# Substitutions in an antibody Fv modelled against a bacterial ABM domain-containing protein

The target is a bacterial ABM domain-containing protein, with this sequence: MSTRAAAIAVASTLSMLALPGSATAVESKMPFIRIAELEIDPAQLEAFKAAIAEGVEAAVRIEPKVLALYAVAERERPTHIRVFEIYADEQAYAQHIQTAHFRKFFESTLPMVVSRRLIDTVPVVLGAKP

The starting Fv, numbered sequentially along each chain, is: VH: QVQLQESGPGLVKPSETLSLTCTVSGFSIKGRPYHWVRQAPGKGLEWLGVIMYEGDTIYNTPFTSRLTISVDTSKNQFSLKLSSVTAADTAVYYCARKEITGLGHWGQGTLVTVSS VL: EIVLTQSPDFQSVTPKEKVTITCRASQSINHLLHWYQQKPDQSPKLLIKHASELLSGIPSRFSGSGSGTDFTLTINSLEAEDAATYYCQQSKSPPLTFGQGTKLEIK

All structures and outcomes described here come from computation rather than experiment.

## 1. Heavy E54L

What heavy E54L produces is weaker predicted binding than in the starting design. Heavy Glu54, in CDR-H2, forms a salt bridge with target Arg116 and lies against Leu118 on the same strand. Leucine offers nonpolar surface but no charge, and the variant cannot be placed reliably on the target. Loss of the ion pair is a plausible cause, and the starting design remains the parent.

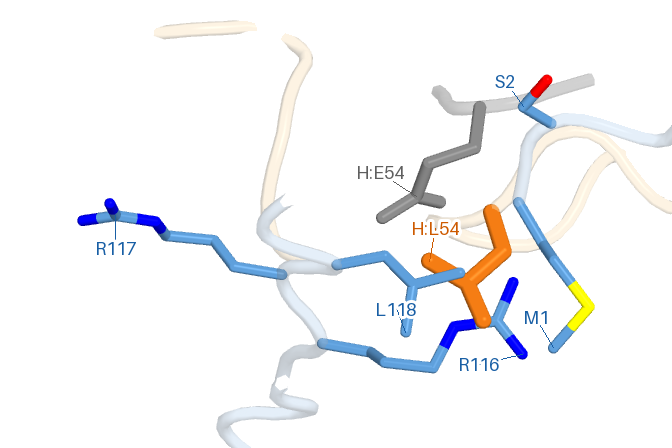
Heavy E54L is overlaid on the parent's pose near target Arg116, Arg117 and Leu118, with the old side chain gray, the new one orange and target residues blue. Here and below, any dashes link polar atoms that lie close in one sampled model; the discussion ignores those that don't recur across predictions.

## 2. Heavy R32I + E54V

The heavy R32I + E54V variant is predicted to bind less tightly than the parent. Heavy Arg32, in CDR-H1, only grazes target Val114, whereas heavy Glu54 pairs with target Arg116. Replacing both charges with branched hydrocarbons leaves no well-defined complex. The missing carboxylate may again matter, but this step cannot separate the two substitutions, and neither is kept.

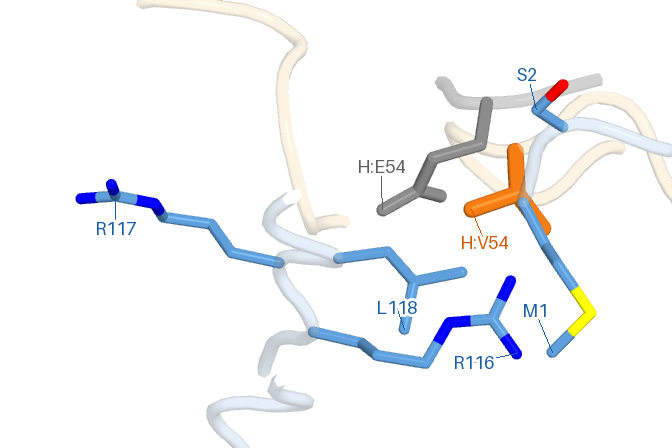
Heavy E54V is overlaid on the parent's pose beside target Arg116, Arg117 and Leu118.

## 3. Heavy R32S

Heavy R32S is computed to destabilize binding. The small polar serine replaces an arginine that makes only marginal contact with target Val114, yet the binding geometry becomes uncertain. The contacts do not explain this result, and heavy Arg32 stays.

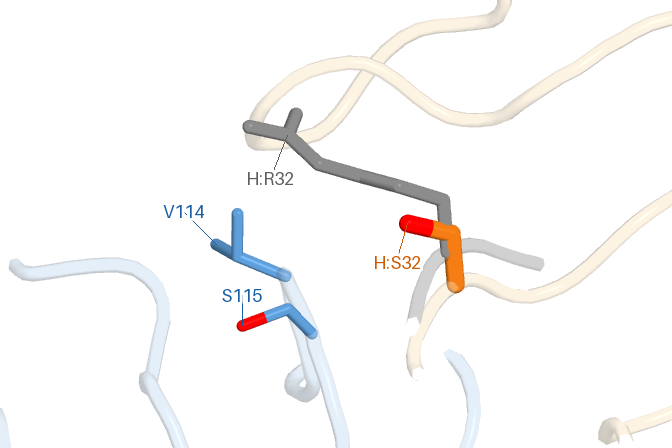
Heavy R32S is shown with target Val114 and Ser115.

## 4. Heavy K98R

With heavy K98R, the complex is predicted to form less readily. Heavy Lys98, in CDR-H3, rests against target Pro111 and hydrogen-bonds to the backbone of Leu110, Pro111 and Val113, where a helix gives way to a loop. Arginine preserves the charge but yields no dependable model of the complex. Its broad guanidinium group may fit these carbonyls less well than the compact ammonium group of lysine, which is retained.

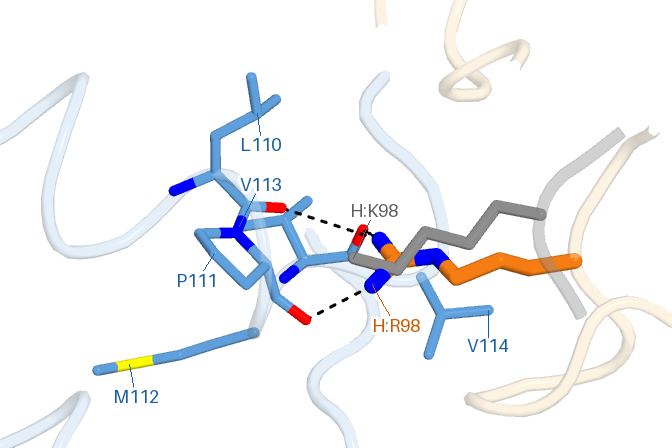
Heavy K98R is shown with the target segment from Leu110 to Val114.

## 5. Light L32I

The binder with light L32I is expected to bind more avidly than the parent. This CDR-L1 position contacts target loop residue Gln44 both before and after. The gains lie elsewhere: light His31 meets target Ala43, and heavy Tyr53 hydrogen-bonds to the backbone of target Leu118. Branching nearer the backbone may adjust how the Fv sits. The variant becomes the parent.

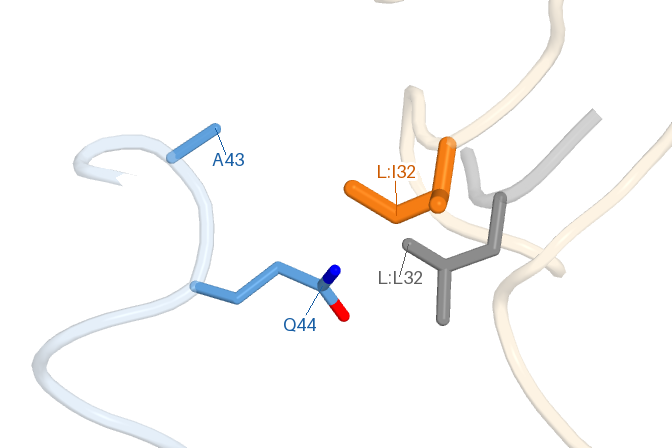
Light L32I is shown beside target Ala43 and Gln44.

## 6. Heavy Y53W + E54S

Heavy Y53W + E54S produces much weaker predicted binding. In the parent, heavy Tyr53 bonds to the backbone of target Leu118, while heavy Glu54 engages target Arg116 and Leu118. Tryptophan adds bulk and lacks the hydroxyl, and serine is short and neutral. No reliable binding arrangement emerges. Either substitution could loosen the hold of CDR-H2 on the strand, and both are dropped.

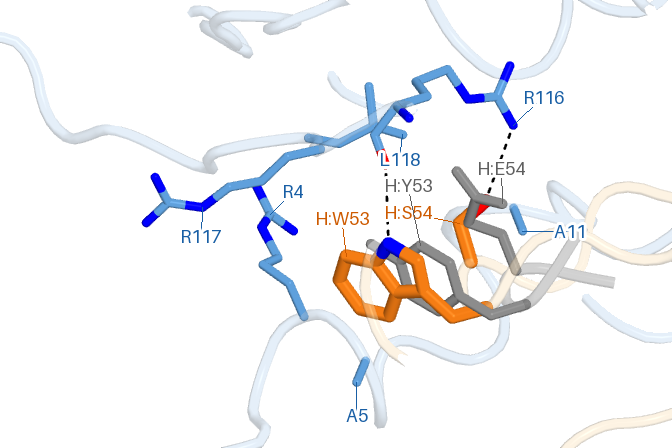
Heavy Y53W + E54S is shown with target residues including Arg116, Arg117 and Leu118.

## 7. Heavy M52L

The heavy M52L variant is modelled as binding more tightly than the parent. Like methionine, leucine at this CDR-H2 position lies against target Leu110 and Arg116, and its less flexible side chain may fill the space better. The hydrogen bond to the target Leu118 backbone passes from heavy Tyr53 to heavy Glu54. Heavy Lys30 also meets target Arg117, despite their like charges. The substitution is carried forward.

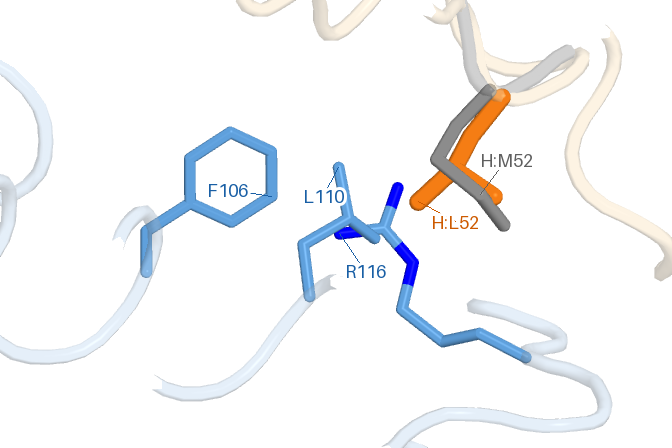
Heavy M52L is shown among target Phe106, Leu110 and Arg116.

## 8. Heavy D56E

Heavy D56E is strongly destabilizing for predicted binding. Both acids at this CDR-H2 position contact target Phe106 and form a salt bridge with Arg116, and heavy Leu52 even gains contact with target Phe106. The contacts therefore do not account for the loss. One possibility is that the extra methylene fits only with strain. Aspartate is retained.

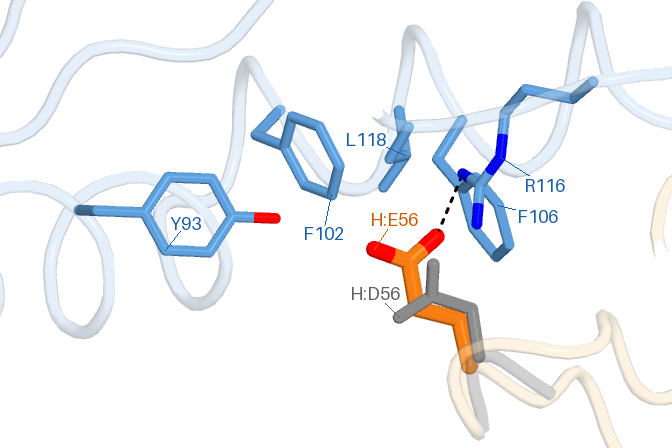
Heavy D56E is shown with target Tyr93, Phe102, Phe106, Arg116 and Leu118.

## 9. Light P94Y

With light P94Y, the complex is expected to form far less readily. Light Pro94, in CDR-L3, sits against Glu107 and Pro111 of the target helix, while the tyrosine variant has no clearly defined placement. A large aromatic side chain and a freer backbone may be hard to accommodate in this parent, which stays unchanged.

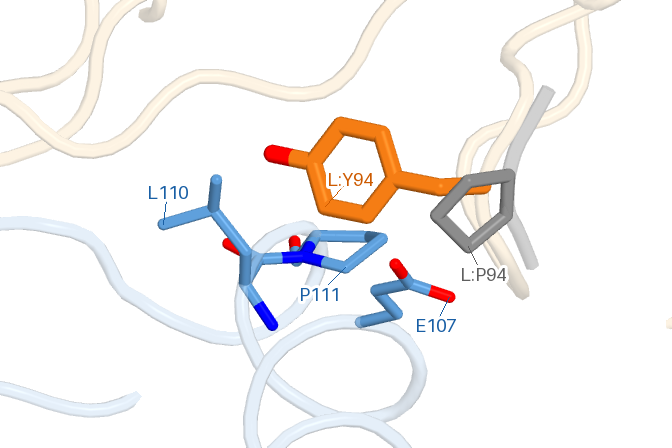
Light P94Y is overlaid on the parent's pose near target Glu107, Leu110 and Pro111.

## 10. Heavy T101G

The binder with heavy T101G is predicted to hold the target more avidly than the parent does. Threonine at this CDR-H3 position scarcely reaches target Asp41, whereas glycine hydrogen-bonds to it through its backbone. Removing the side chain probably permits a closer approach.

Heavy Ile100, light Ile32 and light Leu96 gain contacts with target Pro42, Ala43 and Pro111, respectively. Heavy Lys30 leaves target Arg117, and heavy Lys98 loses its bond to target Val113. This variant becomes the parent.

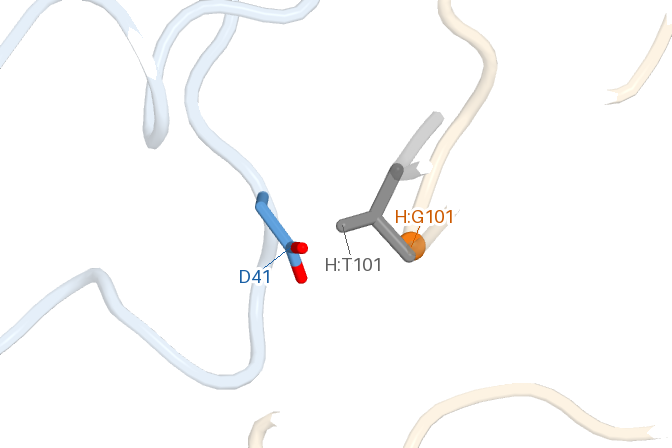
Heavy T101G is shown beside target Asp41.

## 11. Heavy T57V + I58H

What heavy T57V + I58H produces is essentially unaltered predicted binding. In CDR-H2, heavy residue 57 remains peripheral, brushing target Phe106 and, as valine, also Arg103. Heavy His58 keeps the isoleucine's contacts with target Glu107 and Leu110 but loses that with Phe106. This edge appears tolerant, although the two effects could offset each other. The pair is not adopted.

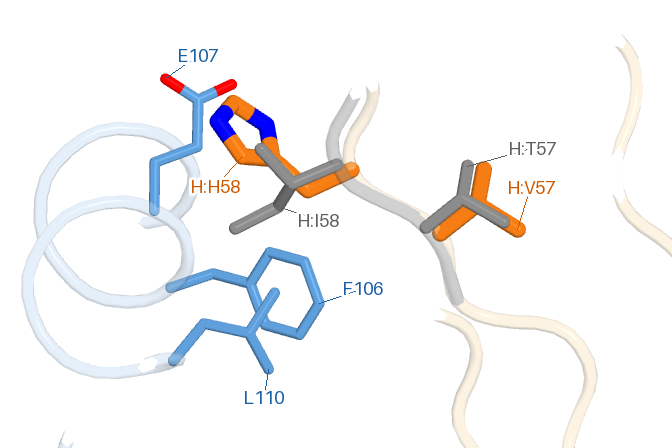
Heavy T57V + I58H is shown with target Phe106, Glu107 and Leu110.

## 12. Heavy Y34W + light I32N

The heavy Y34W + light I32N variant is computed to bind far less tightly than the parent. Heavy residue 34, in CDR-H1, makes no consistent target contact in either form. The polar light Asn32 keeps target Gln44, but both it and light His31 lose target Ala43. Heavy Glu54 also loses its bond to the target Leu118 backbone. Poorer nonpolar packing, crowding within the Fv by tryptophan, or both could be responsible. Neither substitution is kept.

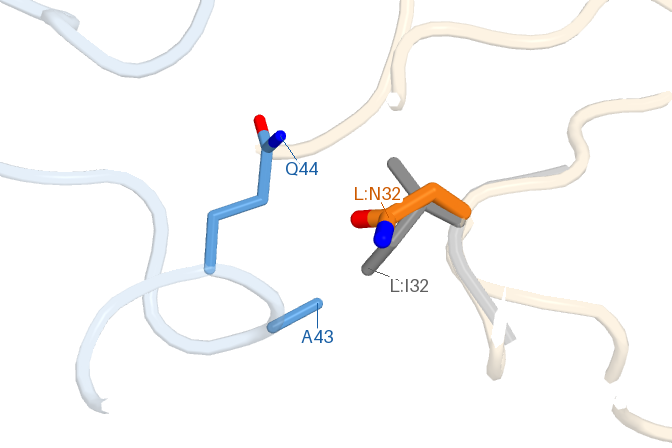
Light I32N is shown near target Ala43 and Gln44, with the parent overlaid on the variant's pose.

## 13. Heavy P33L + light P94Y

Heavy P33L + light P94Y is predicted to stabilize binding. Heavy Pro33, in CDR-H1, only skims target Val113 and Val114, whereas leucine reaches the hydrophobic Leu110. Light Tyr94 covers target Leu110 and Pro111, where proline met Glu107 and Pro111. Heavy Val50 and light Leu96 give up their respective contacts with target Leu110 and Pro111, and heavy Lys30 returns to target Arg117.

The same tyrosine is strongly unfavorable in step 9, so its effect seems to depend on its surroundings. Heavy Leu33 may help accommodate it, but heavy Gly101 is also new since that step, and no variant isolates the leucine. Both substitutions are carried forward.

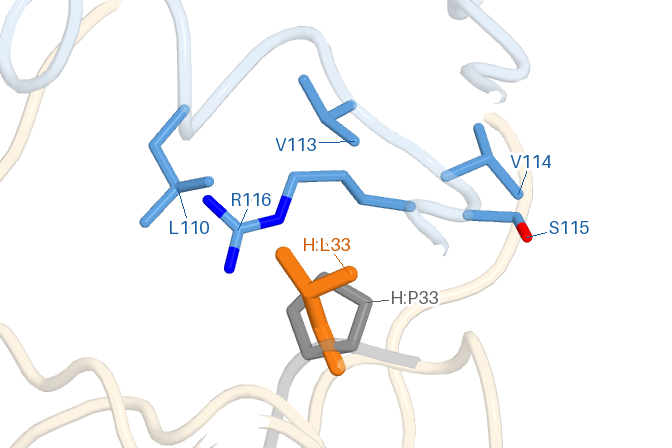
Heavy P33L is shown with target Leu110 and the segment from Val113 to Arg116.

## 14. Heavy L33D + E54D

With heavy L33D + E54D, the complex is predicted to form much less readily. The first substitution puts a charge where leucine meets target Leu110. The second shortens the acid that reaches both target Arg116 and the Leu118 backbone. The variant cannot be positioned with confidence, so burial of a charge and insufficient reach both remain conjectures. The parent is retained.

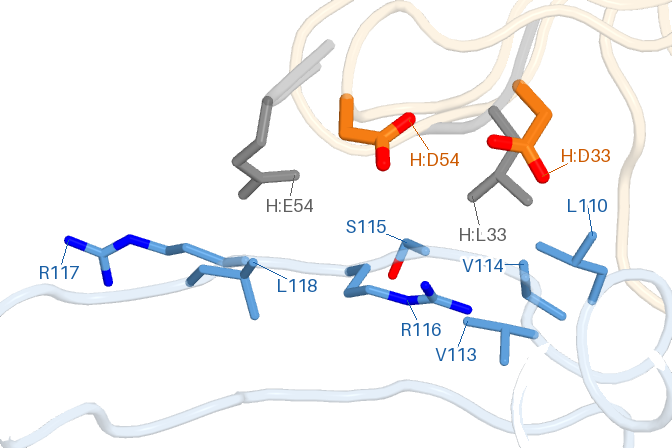
Heavy L33D + E54D is shown with target Leu110 and the segment from Val113 to Leu118.

## 15. Heavy K98L

The binder with heavy K98L is expected to bind less avidly than the parent. Lysine donates a hydrogen bond to the backbone of target Pro111, while the leucine side chain has no donor and makes only glancing contact with target Val113 and Val114. The bond from heavy Gly101 to target Asp41 also disappears. Together with step 4, this suggests that both the polarity and the shape of lysine help seat CDR-H3. Lysine stays.

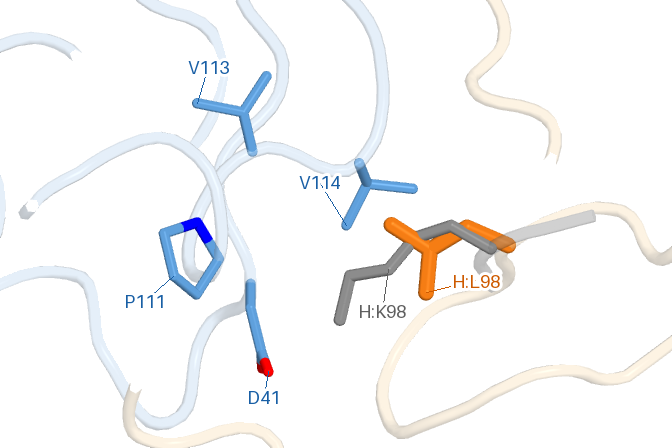
Heavy K98L is shown with target Asp41, Pro111, Val113 and Val114.

## The final design and the target's preferences

The best design is that of step 13, with predicted binding far stronger than at the start and a confidently modelled interface. It carries heavy P33L + M52L + T101G and light L32I + P94Y.

Its sequence is: VH: QVQLQESGPGLVKPSETLSLTCTVSGFSIKGRLYHWVRQAPGKGLEWLGVILYEGDTIYNTPFTSRLTISVDTSKNQFSLKLSSVTAADTAVYYCARKEIGGLGHWGQGTLVTVSS VL: EIVLTQSPDFQSVTPKEKVTITCRASQSINHILHWYQQKPDQSPKLLIKHASELLSGIPSRFSGSGSGTDFTLTINSLEAEDAATYYCQQSKSYPLTFGQGTKLEIK

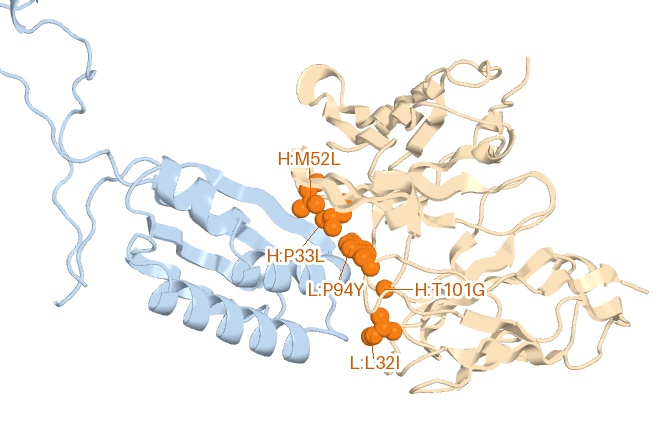
The final complex is shown with the target pale blue, the binder pale orange and the side chains that differ from the start as orange spheres.

Along the target strand, the predictions favor two acids of particular lengths around Arg116: glutamate at heavy 54 and aspartate at heavy 56. Heavy Gly31 adds hydrogen bonds from its backbone to target Ser115 and Arg116.

At the target helix, they favor nonpolar cover for Leu110, supplied by heavy Leu52 and Ile58 and by heavy Leu33 together with light Tyr94. Histidine is tolerated at heavy 58 alongside heavy Val57. Heavy 98 is best left as lysine, bonded to the target Pro111 backbone.

At the target loop from Asp41 to Gln44, they favor glycine at heavy 101, which joins light His50 in bonding to target Asp41, and isoleucine at light 32. Heavy Ile100 and light His31 complete the packing.

The predictions argue against removing the charge at heavy 54, lengthening heavy Asp56, replacing heavy Arg32 or Lys98, and introducing light Tyr94 without the accompanying heavy-chain substitutions. Aspartate at heavy 33 or 54, asparagine at light 32 and tryptophan at heavy 34 or 53 are also suspect, although each is tested only as part of a pair.